Notes on a nanobody against the flagellar assembly protein FliW

R76 of the target is the residue to learn first. It sits in a loop at one end of the site and offers a long, positively charged side chain. A second arginine, R44, lies on a neighbouring strand beside H46, with acidic E42 close by. Between and around these charges are smaller or greasier residues: L15, V72, T73, A74 and L81. The target is FliW from unclassified Curtobacterium, a protein bacteria use in assembling flagella, and the binder is a nanobody. Every structure here, and every gain, loss or tie, is a computed estimate, not a measurement.

Target sequence: MTTTALTFPTPIAGLSPLRDYTLAPVPDTDGVYALQSVDRPEIRFHILNAATHIPAYQPLPNTDDLDVFVIVTAQRGHDRLHVNLLAPIVVNRTAGTAEQVILPDPDRYPLDVPLTDLIAA

Starting binder sequence: QVQLVESGGGLVQAGDSLRLSCAASGRTFSTSDFGWFRQALGKEREFVAVIWWIDSATYYTDSVKGRFTISRDNAKNTVYLQMNSLKPEDTAVYYCARASRSPGAYVIDEDEYDYWGQGTQVTVSS

Folding the sequences together gives this model.
Amino acid sequence: MTTTALTFPTPIAGLSPLRDYTLAPVPDTDGVYALQSVDRPEIRFHILNAATHIPAYQPLPNTDDLDVFVIVTAQRGHDRLHVNLLAPIVVNRTAGTAEQVILPDPDRYPLDVPLTDLIAA
Amino acid sequence: QVQLVESGGGLVQAGDSLRLSCAASGRTFSTSDFGWFRQALGKEREFVAVIWWIDSATYYTDSVKGRFTISRDNAKNTVYLQMNSLKPEDTAVYYCARASRSPGAYVIDEDEYDYWGQGTQVTVSS
């Protein structure tokens, strides 16, 4: 995947009115991407393709034409990557659009989970 | 416990170069984002530069783009700020800071950083 322009028709929560982003693969990684605001390039998320790394994570119906990504962080004091399962980024590549979906069940879809706990299954 | 110690500041003339170093102690250096901030006398502290750990991408405030370079050496647990073509308006105390969560999304906001060095003075005379 090369660098792709994306529009969020509804801005990411807390980032109104920013709607235009780029999605670019991170070199020398498998399935890690940078999602960066066009208008505010200091706003930059690192996200992970869920189908590649967490195939059991299927929180939404009817995603056959969509790519689902999770935001990646490191916990303070830890040196493992963590992911946000509660608020995935859903990309429609055909439309060039994206949306952050906040899921209703934080016990089932935690905000902050070590990635290694998910891929060992 | 993380400690950050800046060094390399000093008095220089306009047009000179300096390299600041930020030595970090503690674990998790290699998985942390780091920023440089500066505070001129009588002004609020302002963002200068950041380096993201996960992809080594960088971002700079407009006034230093093309003149300053942030870098990191994970083997030495050290972050650097190479400052070229220094101007009198670069005079400030420079602070190294570690982001609370990394990779960070809001890197120009001071509130996103949980550990700060004591600062090193850079003075640029005309």

Numbering is sequential along each chain, not an antibody scheme. In the starting model, binder D114 in CDR3 forms a salt bridge with target R76, and binder D55 in CDR2 forms one with target R44. Each step below changes the working design, which is the best version so far.

Step 1 tries W52S + Y59R, both in CDR2. The predicted class is affinity-reducing, by a large margin, so the working design stays as it is. W52 lies against target R44 and H46, while Y59 touches P41 and hydrogen-bonds to E42. With S52 and R59 the model finds no placement it can trust, so new contacts can't be read. The loss of two aromatic side chains may be the cause, but the pair doesn't say which matters more.

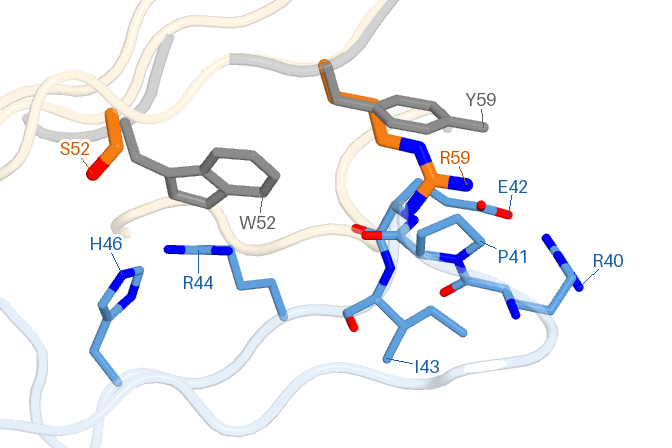
Close-up of W52S + Y59R laid onto the earlier design's pose, near target E42, R44 and H46, with old side chains gray, new ones orange and target residues blue. Throughout, dashed lines are the polar contacts of just the one model drawn; the discussion ignores those that don't recur across predictions.

Step 2 tries R27K in CDR1 + P103Y in CDR3. Checked in silico, the pair looks like a wash, and the working design keeps R27 and P103. Neither R27 nor K27 holds a steady contact with the target, and both P103 and Y103 rest against target T73. The near-tie fits a swap that keeps the positive charge at 27 and the same neighbour at 103.

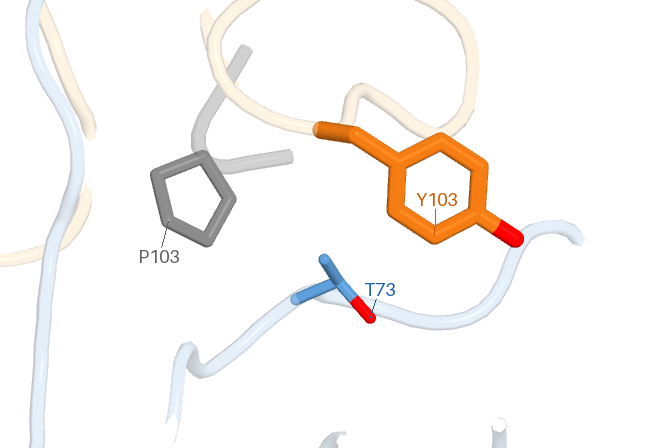
Close-up of P103Y, with the old binder laid onto the new pose, beside target T73.

Step 3 tries W52D in CDR2 + Y106L in CDR3. Modelled with the target, this variant is seemingly a weaker binder, and it is set aside. W52 covers target R44 and H46, and Y106 lies against L15; neither replacement settles into a reliable position. An acid at 52 might be expected to suit R44, yet its charge doesn't rescue the pair, perhaps because aspartate lacks tryptophan's broad aromatic surface.

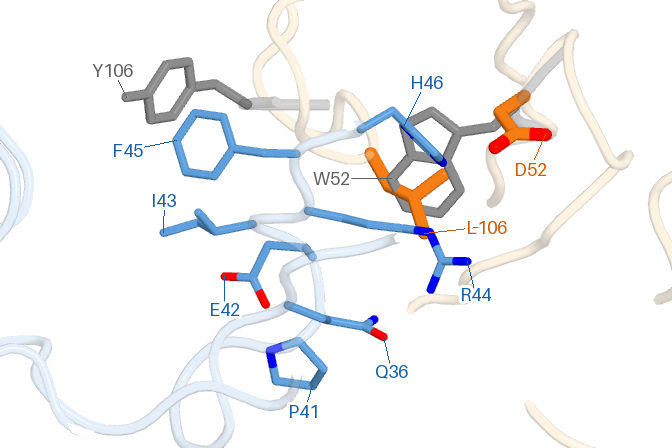
Close-up of W52D + Y106L laid onto the earlier design's pose, near target R44, H46 and neighbouring residues.

Step 4 tries V107N in CDR3, on its own. With this substitution, affinity for the target will probably decrease, so V107 stays. The valine sits against target E42, whereas the asparagine has no dependable modelled position. As a single change, this one can be read directly: the nonpolar side chain seems to serve better here than a polar one of similar size.

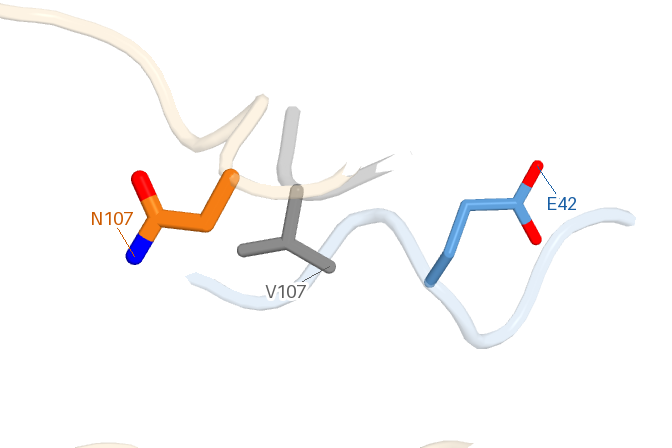
Close-up of V107N beside target E42.

Step 5 tries A99P + R101N, both in CDR3. Binding is expected to increase relative to the working design, and both substitutions are carried forward. Position 99 has no steady contact before or after. R101 only grazes target A74 and Q75; N101 grazes those two and R76. The model also loses the Y59 hydrogen bond to E42 and the A105 contact with F45. Having one positive charge fewer near R76 may help, though the proline could equally contribute.

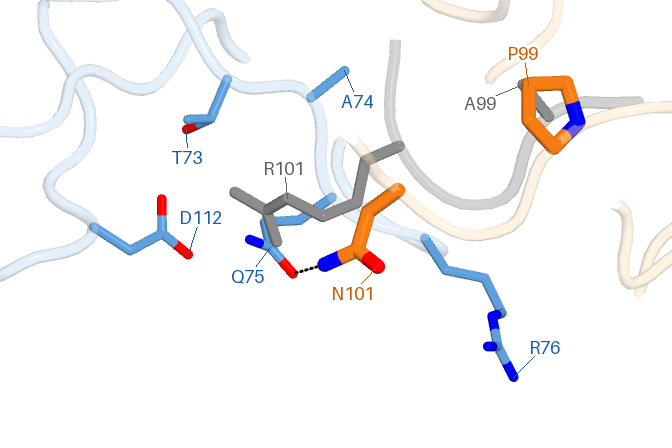
Close-up of A99P + R101N, near target T73, A74, Q75, R76 and D112.

Step 6 tries W53L in CDR2 + Y106H in CDR3. The predicted class is affinity-enhancing, and the working design now carries L53 and H106. The contacts at the changed positions don't explain this. W53 lies on target L81, while L53 makes only light contact with A74 and L81. Y106 touches L15 and hydrogen-bonds to the backbone of G14, but H106 has no steady contact. Elsewhere, S102 gains a backbone-to-backbone hydrogen bond with A74.

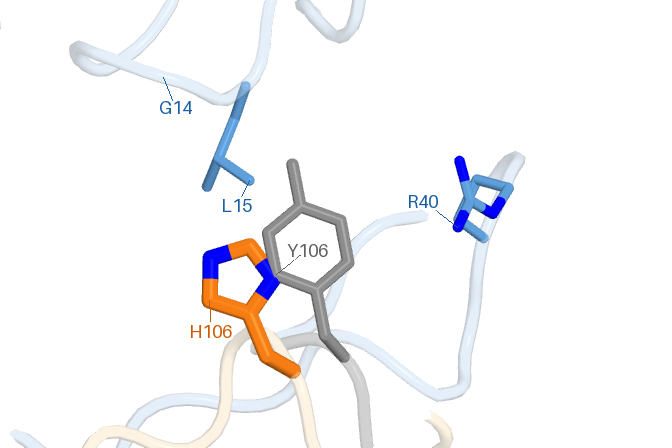
Close-up of Y106H, near target G14, L15 and R40.

Step 7 tries A57S in CDR2 + Y115P in CDR3. Checked in silico, the pair looks like a binder downgrade and is not kept. S57 exchanges alanine's contact with target R44 for a hydrogen bond to the same residue, but P115 loses the tyrosine's contact with R76. The whole pose shifts too: F47 reaches E42 and I54 reaches V32, while I54 leaves V72 and D55 loses its contact and hydrogen bond with H46. Losing an aromatic ring beside R76 may contribute, but the two substitutions aren't separated.

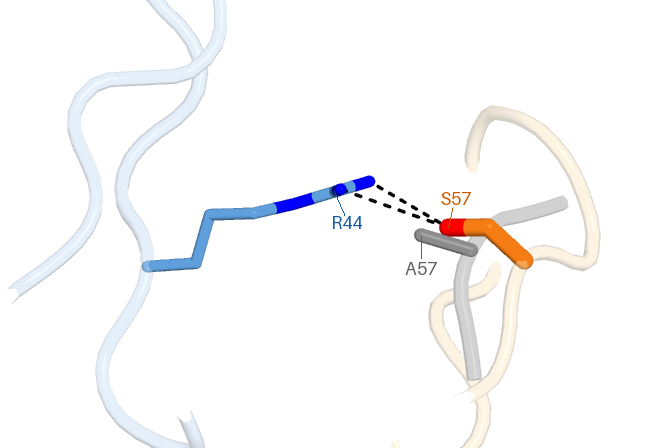
Close-up of A57S beside target R44.

Step 8 tries Y59W in CDR2, alone. Modelled with the target, the variant is seemingly a weaker binder, so Y59 remains. Both side chains rest against target P41 and E42, and the listed contacts don't explain the drop. The result does show that keeping an aromatic ring at 59 isn't enough by itself.

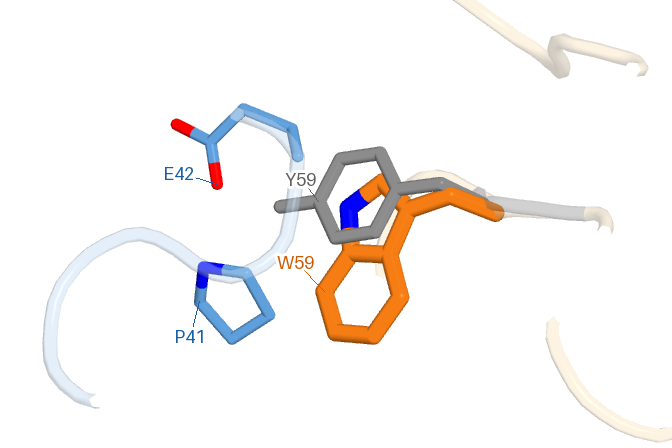
Close-up of Y59W beside target P41 and E42.

Step 9 tries I54L in CDR2 + N101R in CDR3. With both in place, affinity will probably decrease, and sharply; I54 and N101 stay. L54 keeps the isoleucine's contacts with target H46 and V72 and adds L81, so contact loss at 54 isn't the explanation. R101 still grazes A74 and R76 but no longer Q75, and S100 leaves R76. Bringing a positive charge back near R76 is a plausible cause, though the pair doesn't isolate it.

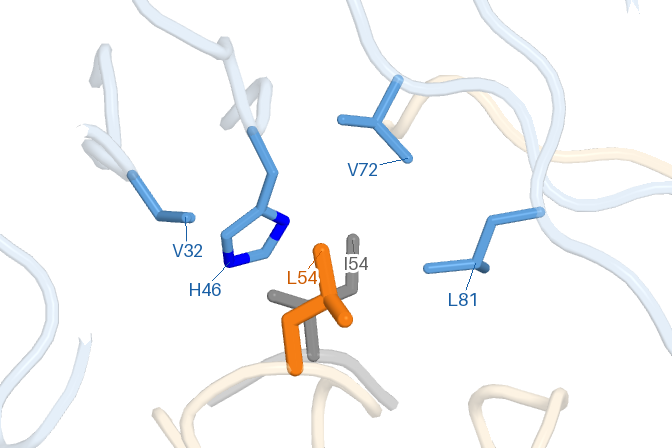
Close-up of I54L, near target V32, H46, V72 and L81.

Step 10 tries T28S in CDR1. Binding is expected to stay level with the working design, which keeps T28. The threonine touches target G77; the slightly smaller serine has no steady contact, and S100 loses its contact with R76. Neither loss seems to cost much in the prediction, perhaps because the side chains are so alike in size and polarity.

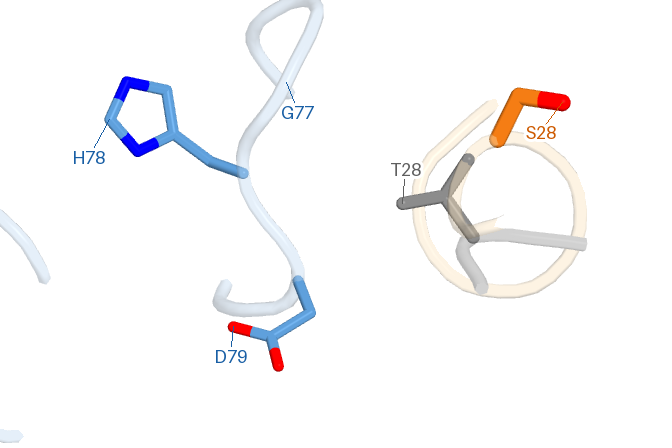
Close-up of T28S, near target G77, H78 and D79.

Step 11 tries S100P + I108V, both in CDR3. The predicted class is affinity-neutral, so neither is carried forward. P100 gives up the serine's side-chain contact with target R76 but keeps the backbone-to-backbone hydrogen bond to it. V108 stays against E42, as I108 does. Nearby, R98 comes to rest on R76, while T31 loses a hydrogen bond to the backbone of H78. Isoleucine and valine are both nonpolar and branched, which fits the tie.

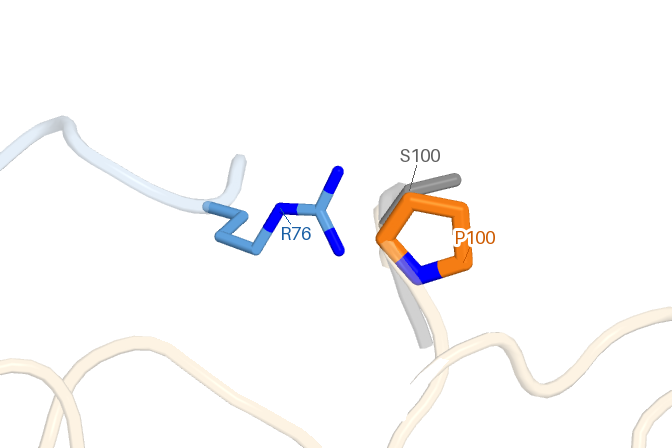
Close-up of S100P beside target R76.

Step 12 tries W52Y in CDR2 + I108R in CDR3. Checked in silico, the pair looks like a severe binder downgrade, and the working design is unchanged. Y52 still covers target R44 and H46 and hydrogen-bonds to the backbone of E42, but R108 has only slight contact with E42, where I108 rests firmly. A backbone hydrogen bond between G104 and R44 also disappears. Opposite charge at 108 doesn't secure a good contact with E42, and tyrosine's smaller ring may not fully replace tryptophan at 52.

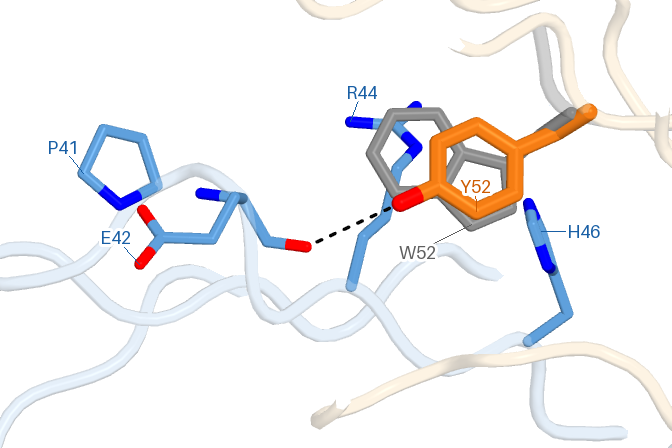
Close-up of W52Y, near target P41, E42, R44 and H46.

Step 13 tries R98V in CDR3, alone. Modelled with the target, the variant is seemingly a stronger binder, and V98 joins the working design. R98 lies near target R76, like charge facing like; V98 instead rests against it. Removing that repulsion is the likely reason. CDR1 also rearranges: R27 touches G77 and hydrogen-bonds to its backbone, and T28 reaches R76, while T31 loses its contact with D79 and its hydrogen bond to the backbone of H78. S100 loses its contact with R76.

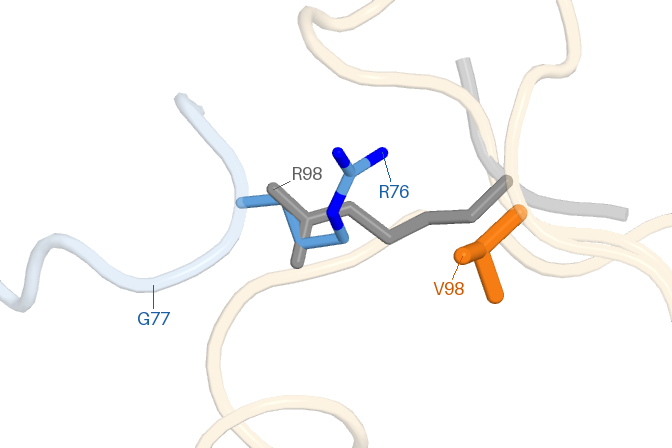
Close-up of R98V, near target R76 and G77.

Step 14 tries T28W in CDR1 + S102E in CDR3. With both in place, affinity will probably decrease, so T28 and S102 stay. W28 loses the contact with target R76. E102 loses everything S102 holds: contact with T73 and hydrogen bonds with A74. T31 also leaves R76 and G77, and S100 loses its backbone hydrogen bond with R76, while P103 gains I71. The much larger side chains may not fit, but the blame can't be divided.

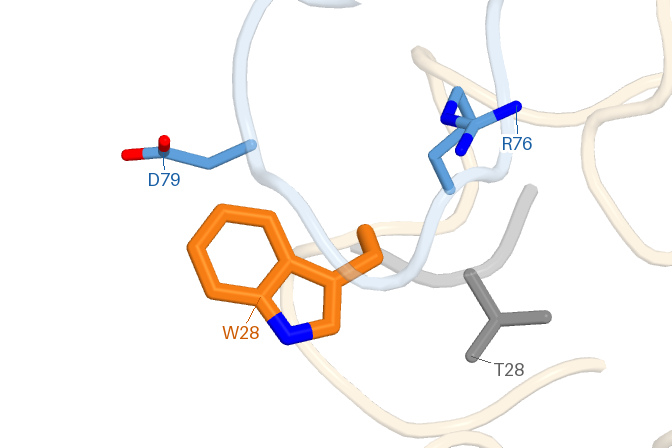
Close-up of T28W, near target R76 and D79.

Step 15 tries R27K in CDR1 + I54T in CDR2. Binding is expected to fall far below the working design, which keeps both residues. R27 contacts target G77 and hydrogen-bonds to its backbone; I54 lies against H46, V72 and L81. The model places neither replacement with confidence. Threonine is more polar than isoleucine, which may suit the greasy V72 and L81 poorly, but K27 could also play a part.

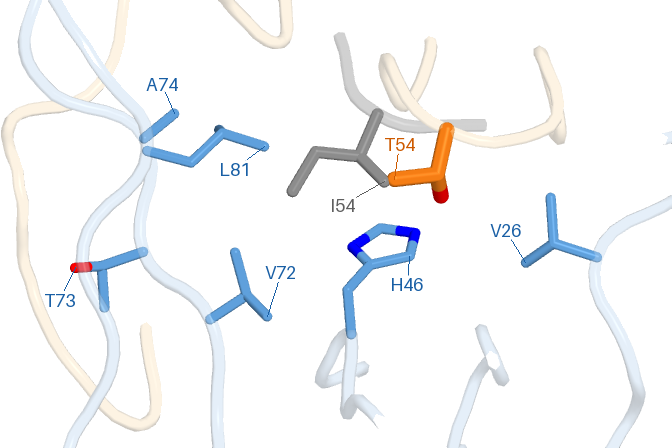
Close-up of I54T, near target H46, V72, L81 and neighbouring residues.

Step 16 tries I108F + D114W, both in CDR3. The predicted class is affinity-reducing, again by a large margin, and neither is kept. F108 still rests against target E42, but W114 loses the aspartate's salt bridge with R76, the likeliest reason for the fall. R27 gains a salt bridge with D79 and N101 a hydrogen bond to Q75, while T31 leaves G77, W52 leaves E42 and P99 loses its backbone hydrogen bond to R76. These gains evidently don't compensate in the prediction.

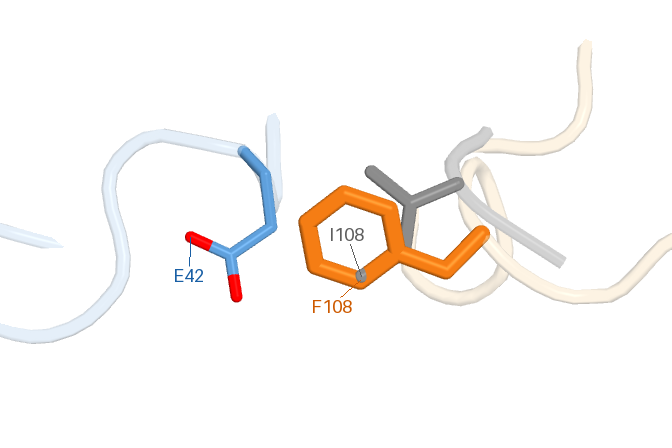
Close-up of I108F beside target E42.

The best design is therefore the one reached at step 13. It carries W53L, R98V, A99P, R101N and Y106H, and is predicted to bind far better than the start.

Final binder sequence: QVQLVESGGGLVQAGDSLRLSCAASGRTFSTSDFGWFRQALGKEREFVAVIWLIDSATYYTDSVKGRFTISRDNAKNTVYLQMNSLKPEDTAVYYCAVPSNSPGAHVIDEDEYDYWGQGTQVTVSS

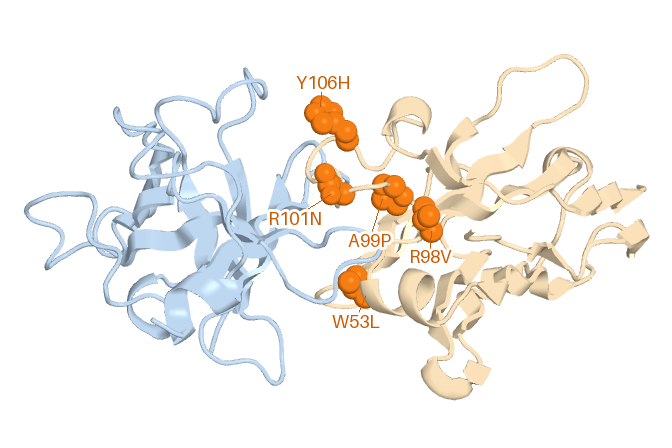
The whole final complex, with the target pale blue, the binder pale orange and the side chains that differ from the start shown as orange spheres.

What this target wants, as far as the predictions go, is a binder that respects its two arginines. Near R76, they favor an acid at 114 and a small nonpolar side chain at 98. The gain at 98 comes from a single substitution; the case for D114 rests on a paired one. Extra positive charge near R76 is best avoided: asparagine at 101 arrives with a gain and arginine returns with a large loss, though each time with a partner.

Around R44, H46 and E42, the predictions favor tryptophan at 52, since serine, aspartate and tyrosine all appear in losing pairs. Tyrosine at 59 and valine at 107 have firmer support, because Y59W and V107N each lose alone. At 108, isoleucine and valine look interchangeable, while arginine and phenylalanine occur only in pairs that fall badly. Isoleucine at 54 is the safe choice beside V72 and L81, though neither alternative is tested alone.

Some positions look forgiving. Serine does about as well as threonine at 28, and proline at 100 is tolerated alongside I108V. The contact Y106 makes with L15 seems dispensable, since its loss comes within an improving pair. S102, with its hydrogen bonds to A74, is best left alone until glutamate there is tried without T28W. D55, which pairs with R44, is never varied, so its importance remains an inference from charge.